# Side-chain replacements in a minibinder against a Natronomonas DUF3006 protein

The target is a DUF3006 family protein from Natronomonas.

Target sequence: MTLEGTYTGTVDRITGGTAVCLVEDDGETVAERRVPVEDLPAGTAAGDVCSFTFDGGTLVGIKASPERTAERRRRLRERFEALSEPLDGTQEENG

Starting binder sequence: RPVMQVPDPTPALRDEIFAELAAQSAKGRSITFESRDRDFLRSLLRFVRRRGLRIRVRVRLAQ

This is the structural model for those sequences.
Amino acid sequence: MTLEGTYTGTVDRITGGTAVCLVEDDGETVAERRVPVEDLPAGTAAGDVCSFTFDGGTLVGIKASPERTAERRRRLRERFEALSEPLDGTQEENG
Amino acid sequence: RPVMQVPDPTPALRDEIFAELAAQSAKGRSITFESRDRDFLRSLLRFVRRRGLRIRVRVRLAQ
Repeated sequence: MTLEGTYTGTVDRITGGTAVCLVEDDGETVAERRVPVEDLPAGTAAGDVCSFTFDGGTLVGIKASPERTAERRRRLRERFEALSEPLDGTQEENG
Repeated sequence: RPVMQVPDPTPALRDEIFAELAAQSAKGRSITFESRDRDFLRSLLRFVRRRGLRIRVRVRLAQ
């Protein structure tokens, strides 16, 4: 698959000065790229959402998406709170 | 019955879920995850056990 244009992606992990980034399209990971941490936006950490821009399959730009990062974390917390229940009150059996 | 469905757990999403599990553990909560990814489900249980988290995590393997 030749990537063209701008994709949402996530910094999966940072190890030894290299970030492993997962590029997403329509909710699926479509590519993995190794990027020097110096090429990431300042202050980028593992778990952050970024925009990755490709020209003819070549990664040419990375921009932080702090609003998307915060929205993803907020949605996850809201799902946890909605789907969890008080431990003390549960009578459910483990399967 | 509320179930957290995680059909495509990327490594980054997995780490976010781990961070949220740790944050929620102080509240004495119980949560059930459903996924087709057996390794992800095993990693959830390992994380809770290894960290001694007070949150009760149940897992269900999905098709």

All structures and binding outcomes described here are computed predictions, and none has been measured.

## Trial 1: L21I

L21I leaves predicted affinity about level with that of the parent, meaning the best design so far, which here is the starting binder. Leu21, in the binder's first helix, rests against target Phe80, and isoleucine does the same. The two side chains are equal in size and both hydrophobic, so the ring apparently accepts either branching pattern. Leu21 stays.

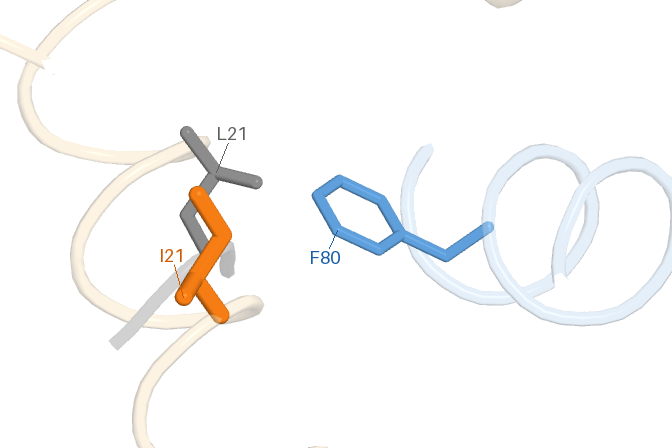
L21I beside target Phe80, with the old side chain in gray, the new one in orange and the target residue in blue. In every panel, a dashed line is a polar contact in that particular model; the discussion ignores those that don't recur across predictions.

## Trial 2: K27Y

With K27Y, predicted affinity decreases. The binder's loop residue Lys27 forms a salt bridge with target Glu81, whereas the tyrosine variant cannot be placed reliably. Tyrosine removes the charge and adds a bulky ring at once, and either change could contribute. The parent keeps its lysine.

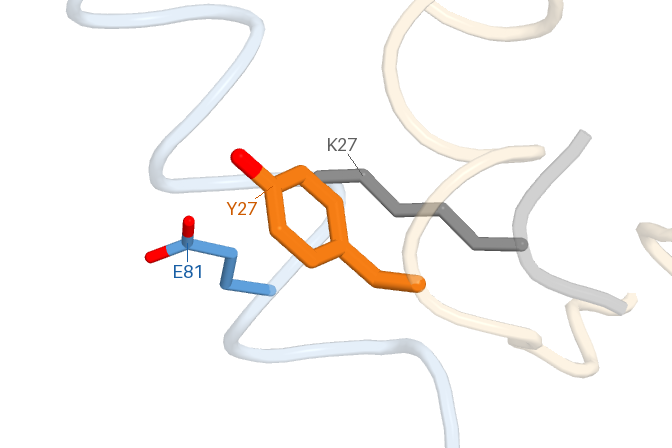
K27Y, shown with target Glu81.

## Trial 3: V3A

V3A makes little difference to predicted affinity. Valine and alanine at this binder loop position both only graze target Leu83. The neighboring binder Pro2 also stops packing against Leu83, which suggests that its contact contributes little. The replacement is not kept.

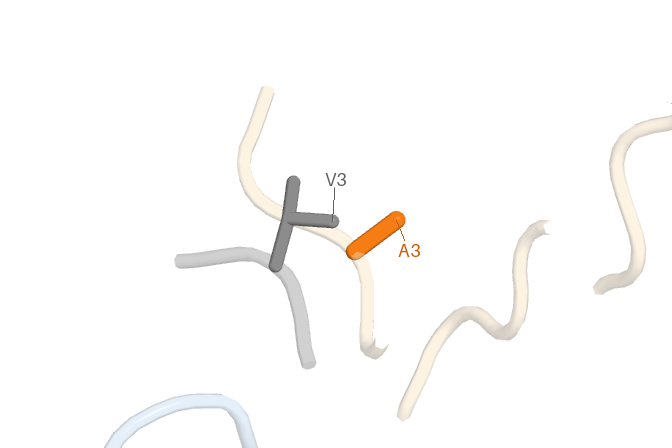
V3A, with no target residue near enough to draw.

## Trial 4: R1S

R1S gives a predicted gain in affinity. Arg1, in the loop that begins the binder, has no stable contact with the target, while serine lightly brushes target Glu85. So faint a contact does not explain the gain. The design with Ser1 becomes the parent.

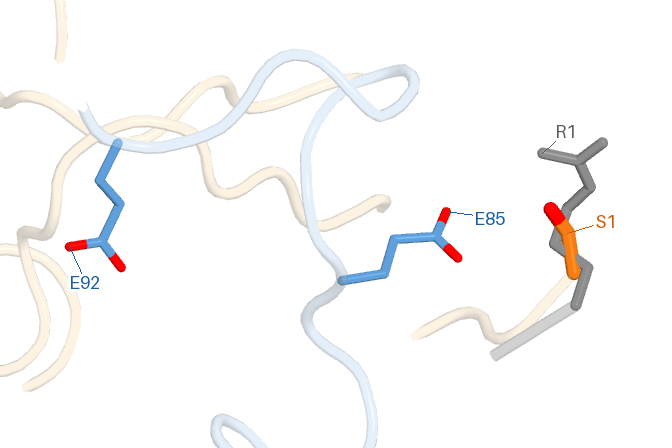
R1S, with target Glu85 and Glu92.

## Trial 5: R58F

Predicted affinity holds steady with R58F. Arg58, on the binder's second strand, makes only glancing contact with target Asp88, and phenylalanine finds no lasting partner. Neither the charge nor the ring seems to have much to do here, and Arg58 remains.

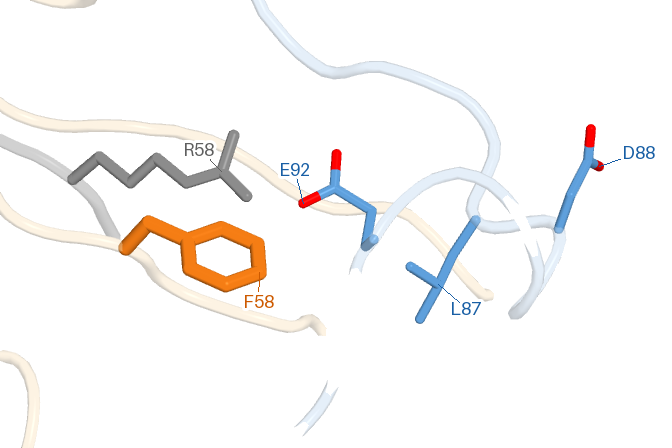
R58F, with target Leu87, Asp88 and Glu92.

## Trial 6: R29E

R29E brings a large predicted loss of affinity. In the parent, Arg29 on the first strand lies against target Ser84 and hydrogen-bonds to both its backbone and its side chain. The variant has no dependable bound arrangement.

Glutamate is shorter and lacks arginine's side-chain hydrogen-bond donors. It would also bring negative charge near target Glu81 and Glu85, so repulsion may compound the missing bonds. Arg29 is retained.

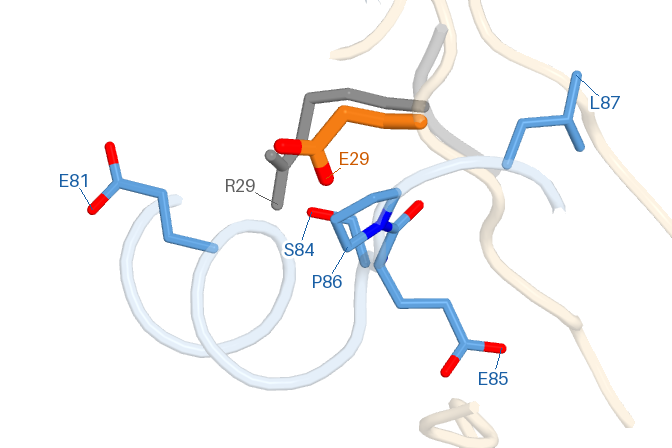
R29E laid onto the parent's pose, with target Glu81, Ser84 and Glu85 among the residues drawn.

## Trial 7: A12R

Predicted affinity decreases with A12R. The binder's Ala12, in the first helix, sits against target Asp12 and makes a backbone hydrogen bond to it. Arginine might seem a natural partner for aspartate, but the variant's placement is uncertain. A plausible reading is that the backbone approaches too closely to leave room for a long side chain. Alanine stays.

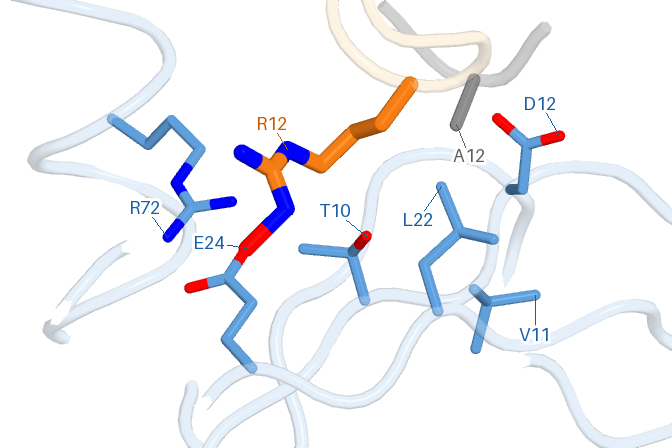
A12R, surrounded by target residues including Val11, Asp12 and Leu22.

## Trial 8: S30R

S30R has no clear effect on predicted affinity. Ser30, on the binder's first strand, shares a backbone-to-backbone hydrogen bond with target Glu85. Arginine preserves that bond and adds a salt bridge to the same glutamate, while a salt bridge between binder Glu16 and target Arg73 disappears.

The backbone pairing may be what matters at position 30. Exposed salt bridges often add little, because both charges already interact well with water. The parent is unchanged.

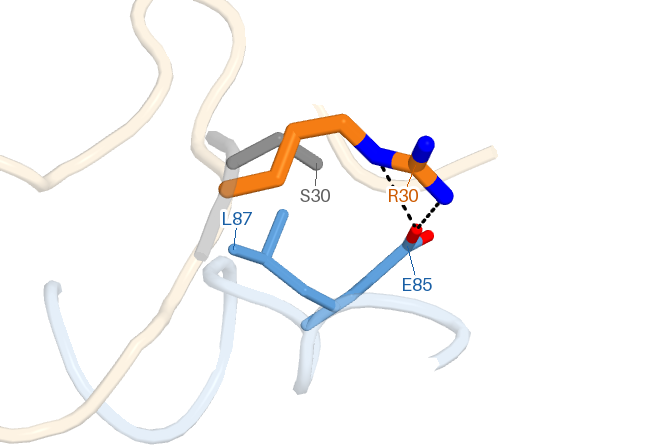
S30R, with target Glu85 and Leu87.

## Trial 9: R29W

R29W produces a predicted loss of affinity. It removes the first-strand arginine that packs against and hydrogen-bonds to target Ser84, and no reliable pose emerges for the variant. A rigid indole probably cannot reproduce arginine's reach and bonding geometry. The loss is smaller than with glutamate, which fits an extra penalty for negative charge. The binder keeps Arg29.

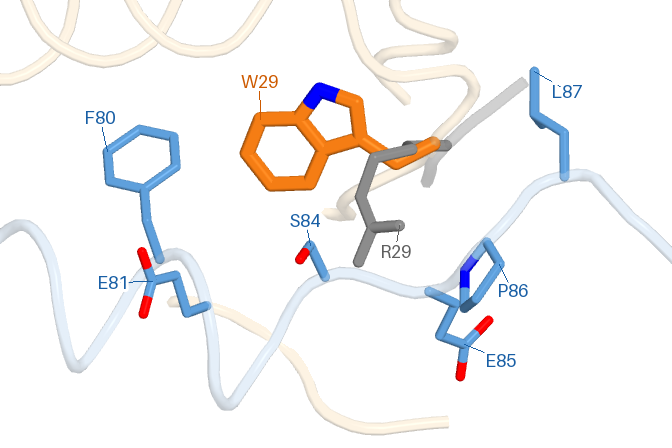
R29W, with nearby target residues including Ser84, Glu85 and Pro86.

## Trial 10: I31F

With I31F, predicted affinity decreases. Ile31, on the binder's first strand, nestles against target Phe80, Leu83 and Ser84, while the contacts of phenylalanine cannot be assigned with confidence. Both residues are hydrophobic, so shape is the likelier cause: a longer, flat ring may not fit a space that suits a compact, branched side chain. The replacement is dropped.

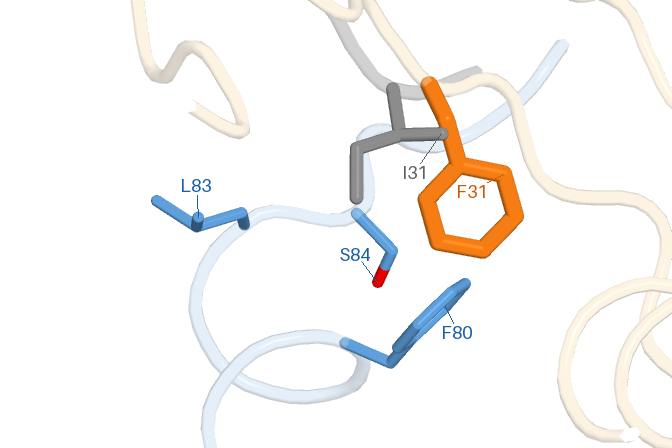
I31F, with target Phe80, Leu83 and Ser84.

## Trial 11: P11D

P11D brings a large predicted gain in affinity. Pro11, at the start of the binder's first helix, only skims target Asp12 and Arg13. Aspartate forms a salt bridge with Arg13 and a backbone hydrogen bond to Asp12.

Proline has no backbone NH, so the replacement supplies a hydrogen-bond donor as well as a charge. Together these appear to outweigh the closeness of the new carboxylate to the like charge of target Asp12, although the trial cannot separate their contributions. The parent now carries R1S+P11D.

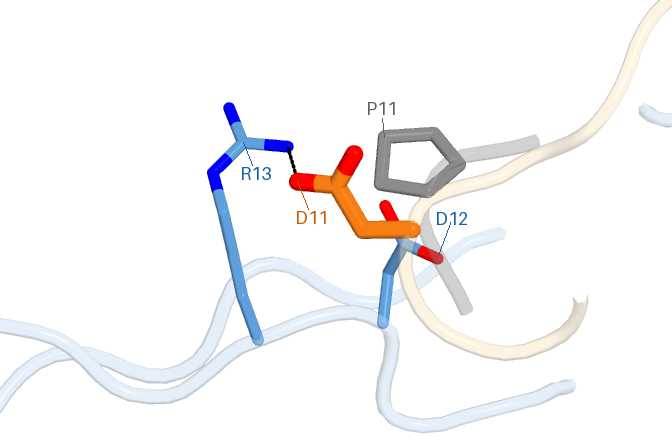
P11D, with target Asp12 and Arg13.

## Trial 12: T10W

Predicted affinity decreases sharply with T10W. The binder's Thr10, in the loop just before the first helix, leans on target Leu22. The tryptophan variant has no well-defined position on the target. Its large ring may crowd this spot and displace the neighboring binder residues Asp11 and Ala12. Threonine is kept.

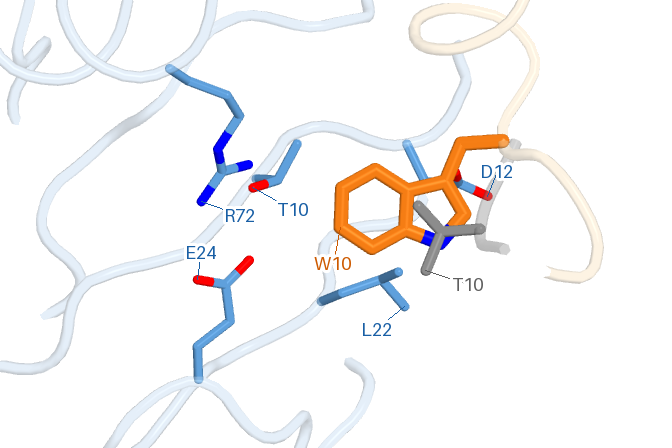
T10W, with target residues including Asp12, Leu22 and Glu24.

## Trial 13: E16A

With E16A, predicted affinity increases. Glu16, in the binder's first helix, forms a salt bridge with target Arg73, whereas alanine makes just a slight contact with target Leu76. These contacts do not account for the gain. Alanine's strong preference for helices might help, but that is conjecture. The replacement is carried forward, making the parent R1S+P11D+E16A.

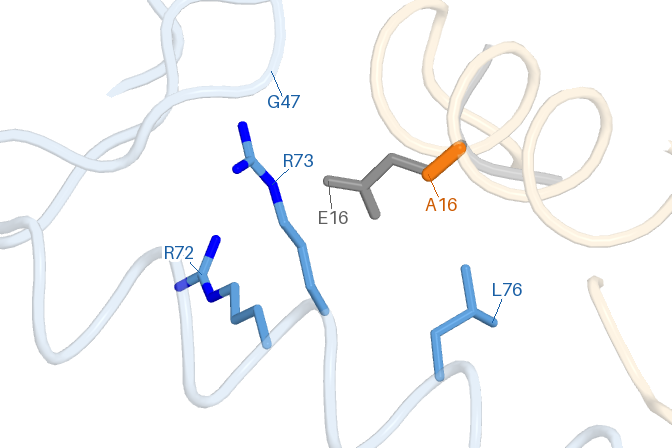
E16A, with target Gly47, Arg72, Arg73 and Leu76.

## Trial 14: R56L

R56L leaves predicted affinity essentially unchanged. Arg56, on the binder's second strand, lies against target Leu87, and leucine maintains that packing. The contact probably uses the nonpolar stem of arginine, which leucine can imitate without a charge. Arg56 stays in the parent.

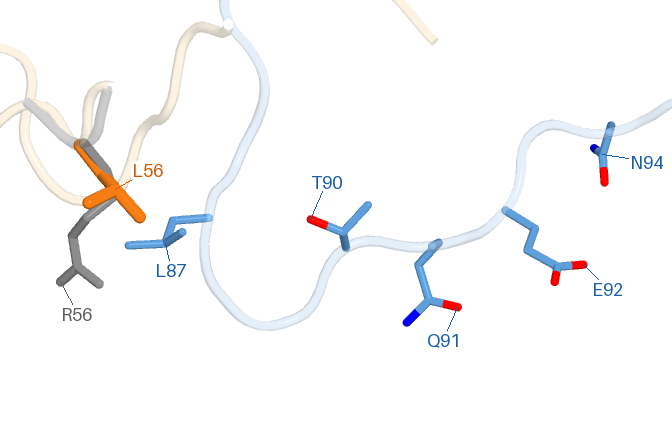
R56L, with target residues including Leu87, Thr90 and Glu92.

## Trial 15: R58Y

R58Y yields neither a clear predicted gain nor a loss. In this parent, Arg58 on the second strand just reaches target Thr90, and tyrosine makes no persistent contact. As with phenylalanine, the result suggests a position at the margin of the interface. The replacement is not adopted.

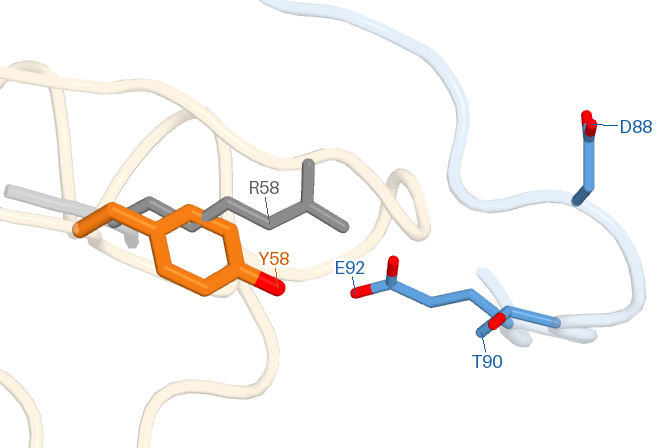
R58Y, with target Asp88, Thr90 and Glu92.

## Trial 16: T10R

T10R causes a large predicted loss of affinity. The binder's loop threonine packs against target Leu22 in the parent, but how the arginine variant sits is unresolved. Arginine and tryptophan differ greatly in chemistry and fare similarly here, which points to excess size or to the loss of threonine's particular fit. The binder retains Thr10.

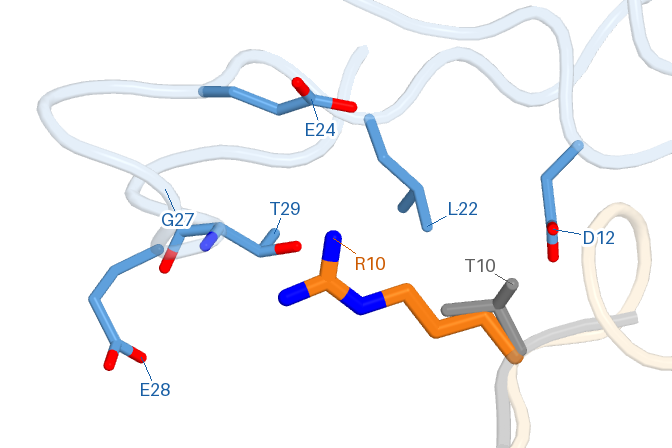
T10R laid onto the parent's pose, with target Asp12, Leu22 and Glu24 among the residues drawn.

## Trial 17: K27H

Predicted affinity is about the same with K27H. In the current parent, the loop residue Lys27 only grazes target Glu81. Histidine has no consistent target contact, and binder Ser30 gains packing against target Leu87.

Lysine thus seems dispensable in this parent. The earlier loss with tyrosine may reflect its larger ring, or the fact that Lys27 makes a full salt bridge in the starting design. Lys27 remains.

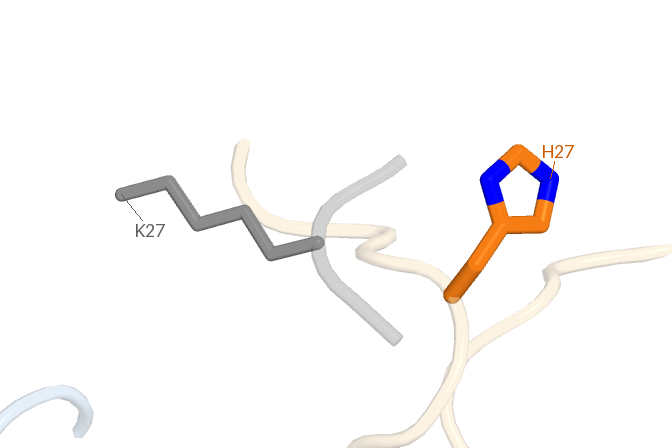
K27H, with the parent laid onto the variant's pose and no target residue near enough to draw.

## Trial 18: R49Q

R49Q has little effect on predicted affinity. Position 49 lies in the binder's second helix, where neither arginine nor glutamine engages the target steadily. That probably explains why removing the charge goes unnoticed. The parent stays as it is.

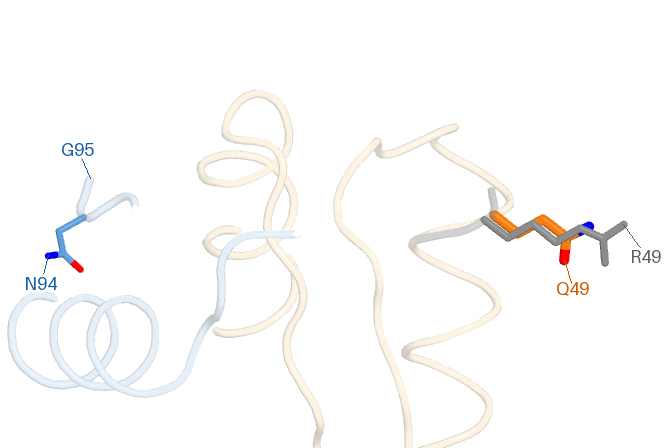
R49Q, with target Asn94 and Gly95.

## The final design and what the predictions favor

The best design is R1S+P11D+E16A. It shows a large predicted gain in affinity over the starting binder, and its interface is modelled with confidence.

Final binder sequence: SPVMQVPDPTDALRDAIFAELAAQSAKGRSITFESRDRDFLRSLLRFVRRRGLRIRVRVRLAQ

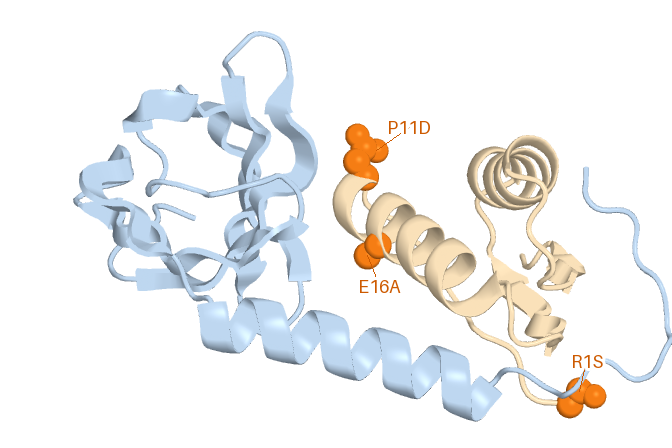
The whole final complex, with the target in pale blue, the binder in pale orange and the side chains that differ from the start as orange spheres.

The predictions favor a hydrophobic cluster around target Phe80, built from binder Met4, Ile17, Leu21, Ile31 and Phe33. Binder Glu20 also packs there and forms a salt bridge with target Arg77. Of these positions, only 21 and 31 are varied: the first accepts leucine or isoleucine, and the second prefers isoleucine to phenylalanine.

Along the target's loop, binder Gly28 and Ser30 pair backbone to backbone with target Leu87 and Glu85, respectively. Between them, binder position 29 favors arginine, with its hydrogen bonds to target Ser84. Tryptophan and especially glutamate are disfavored there.

Against the target's strands, the predictions favor compact residues at binder positions 10 to 12: threonine against target Leu22, aspartate paired with target Arg13, and alanine against target Asp12. Aspartate in place of proline at position 11 gives the largest predicted gain, while long or bulky side chains on either side of it are best avoided.

Serine at binder position 1 and alanine at 16 are also favored, for reasons the contacts leave open. Positions 3, 30, 49, 56 and 58 tolerate the replacements tried, and 27 tolerates histidine, though tyrosine brings a predicted loss. Overall, the predictions appear to reward close fit and backbone hydrogen bonding more consistently than extra bulk or salt bridges alone.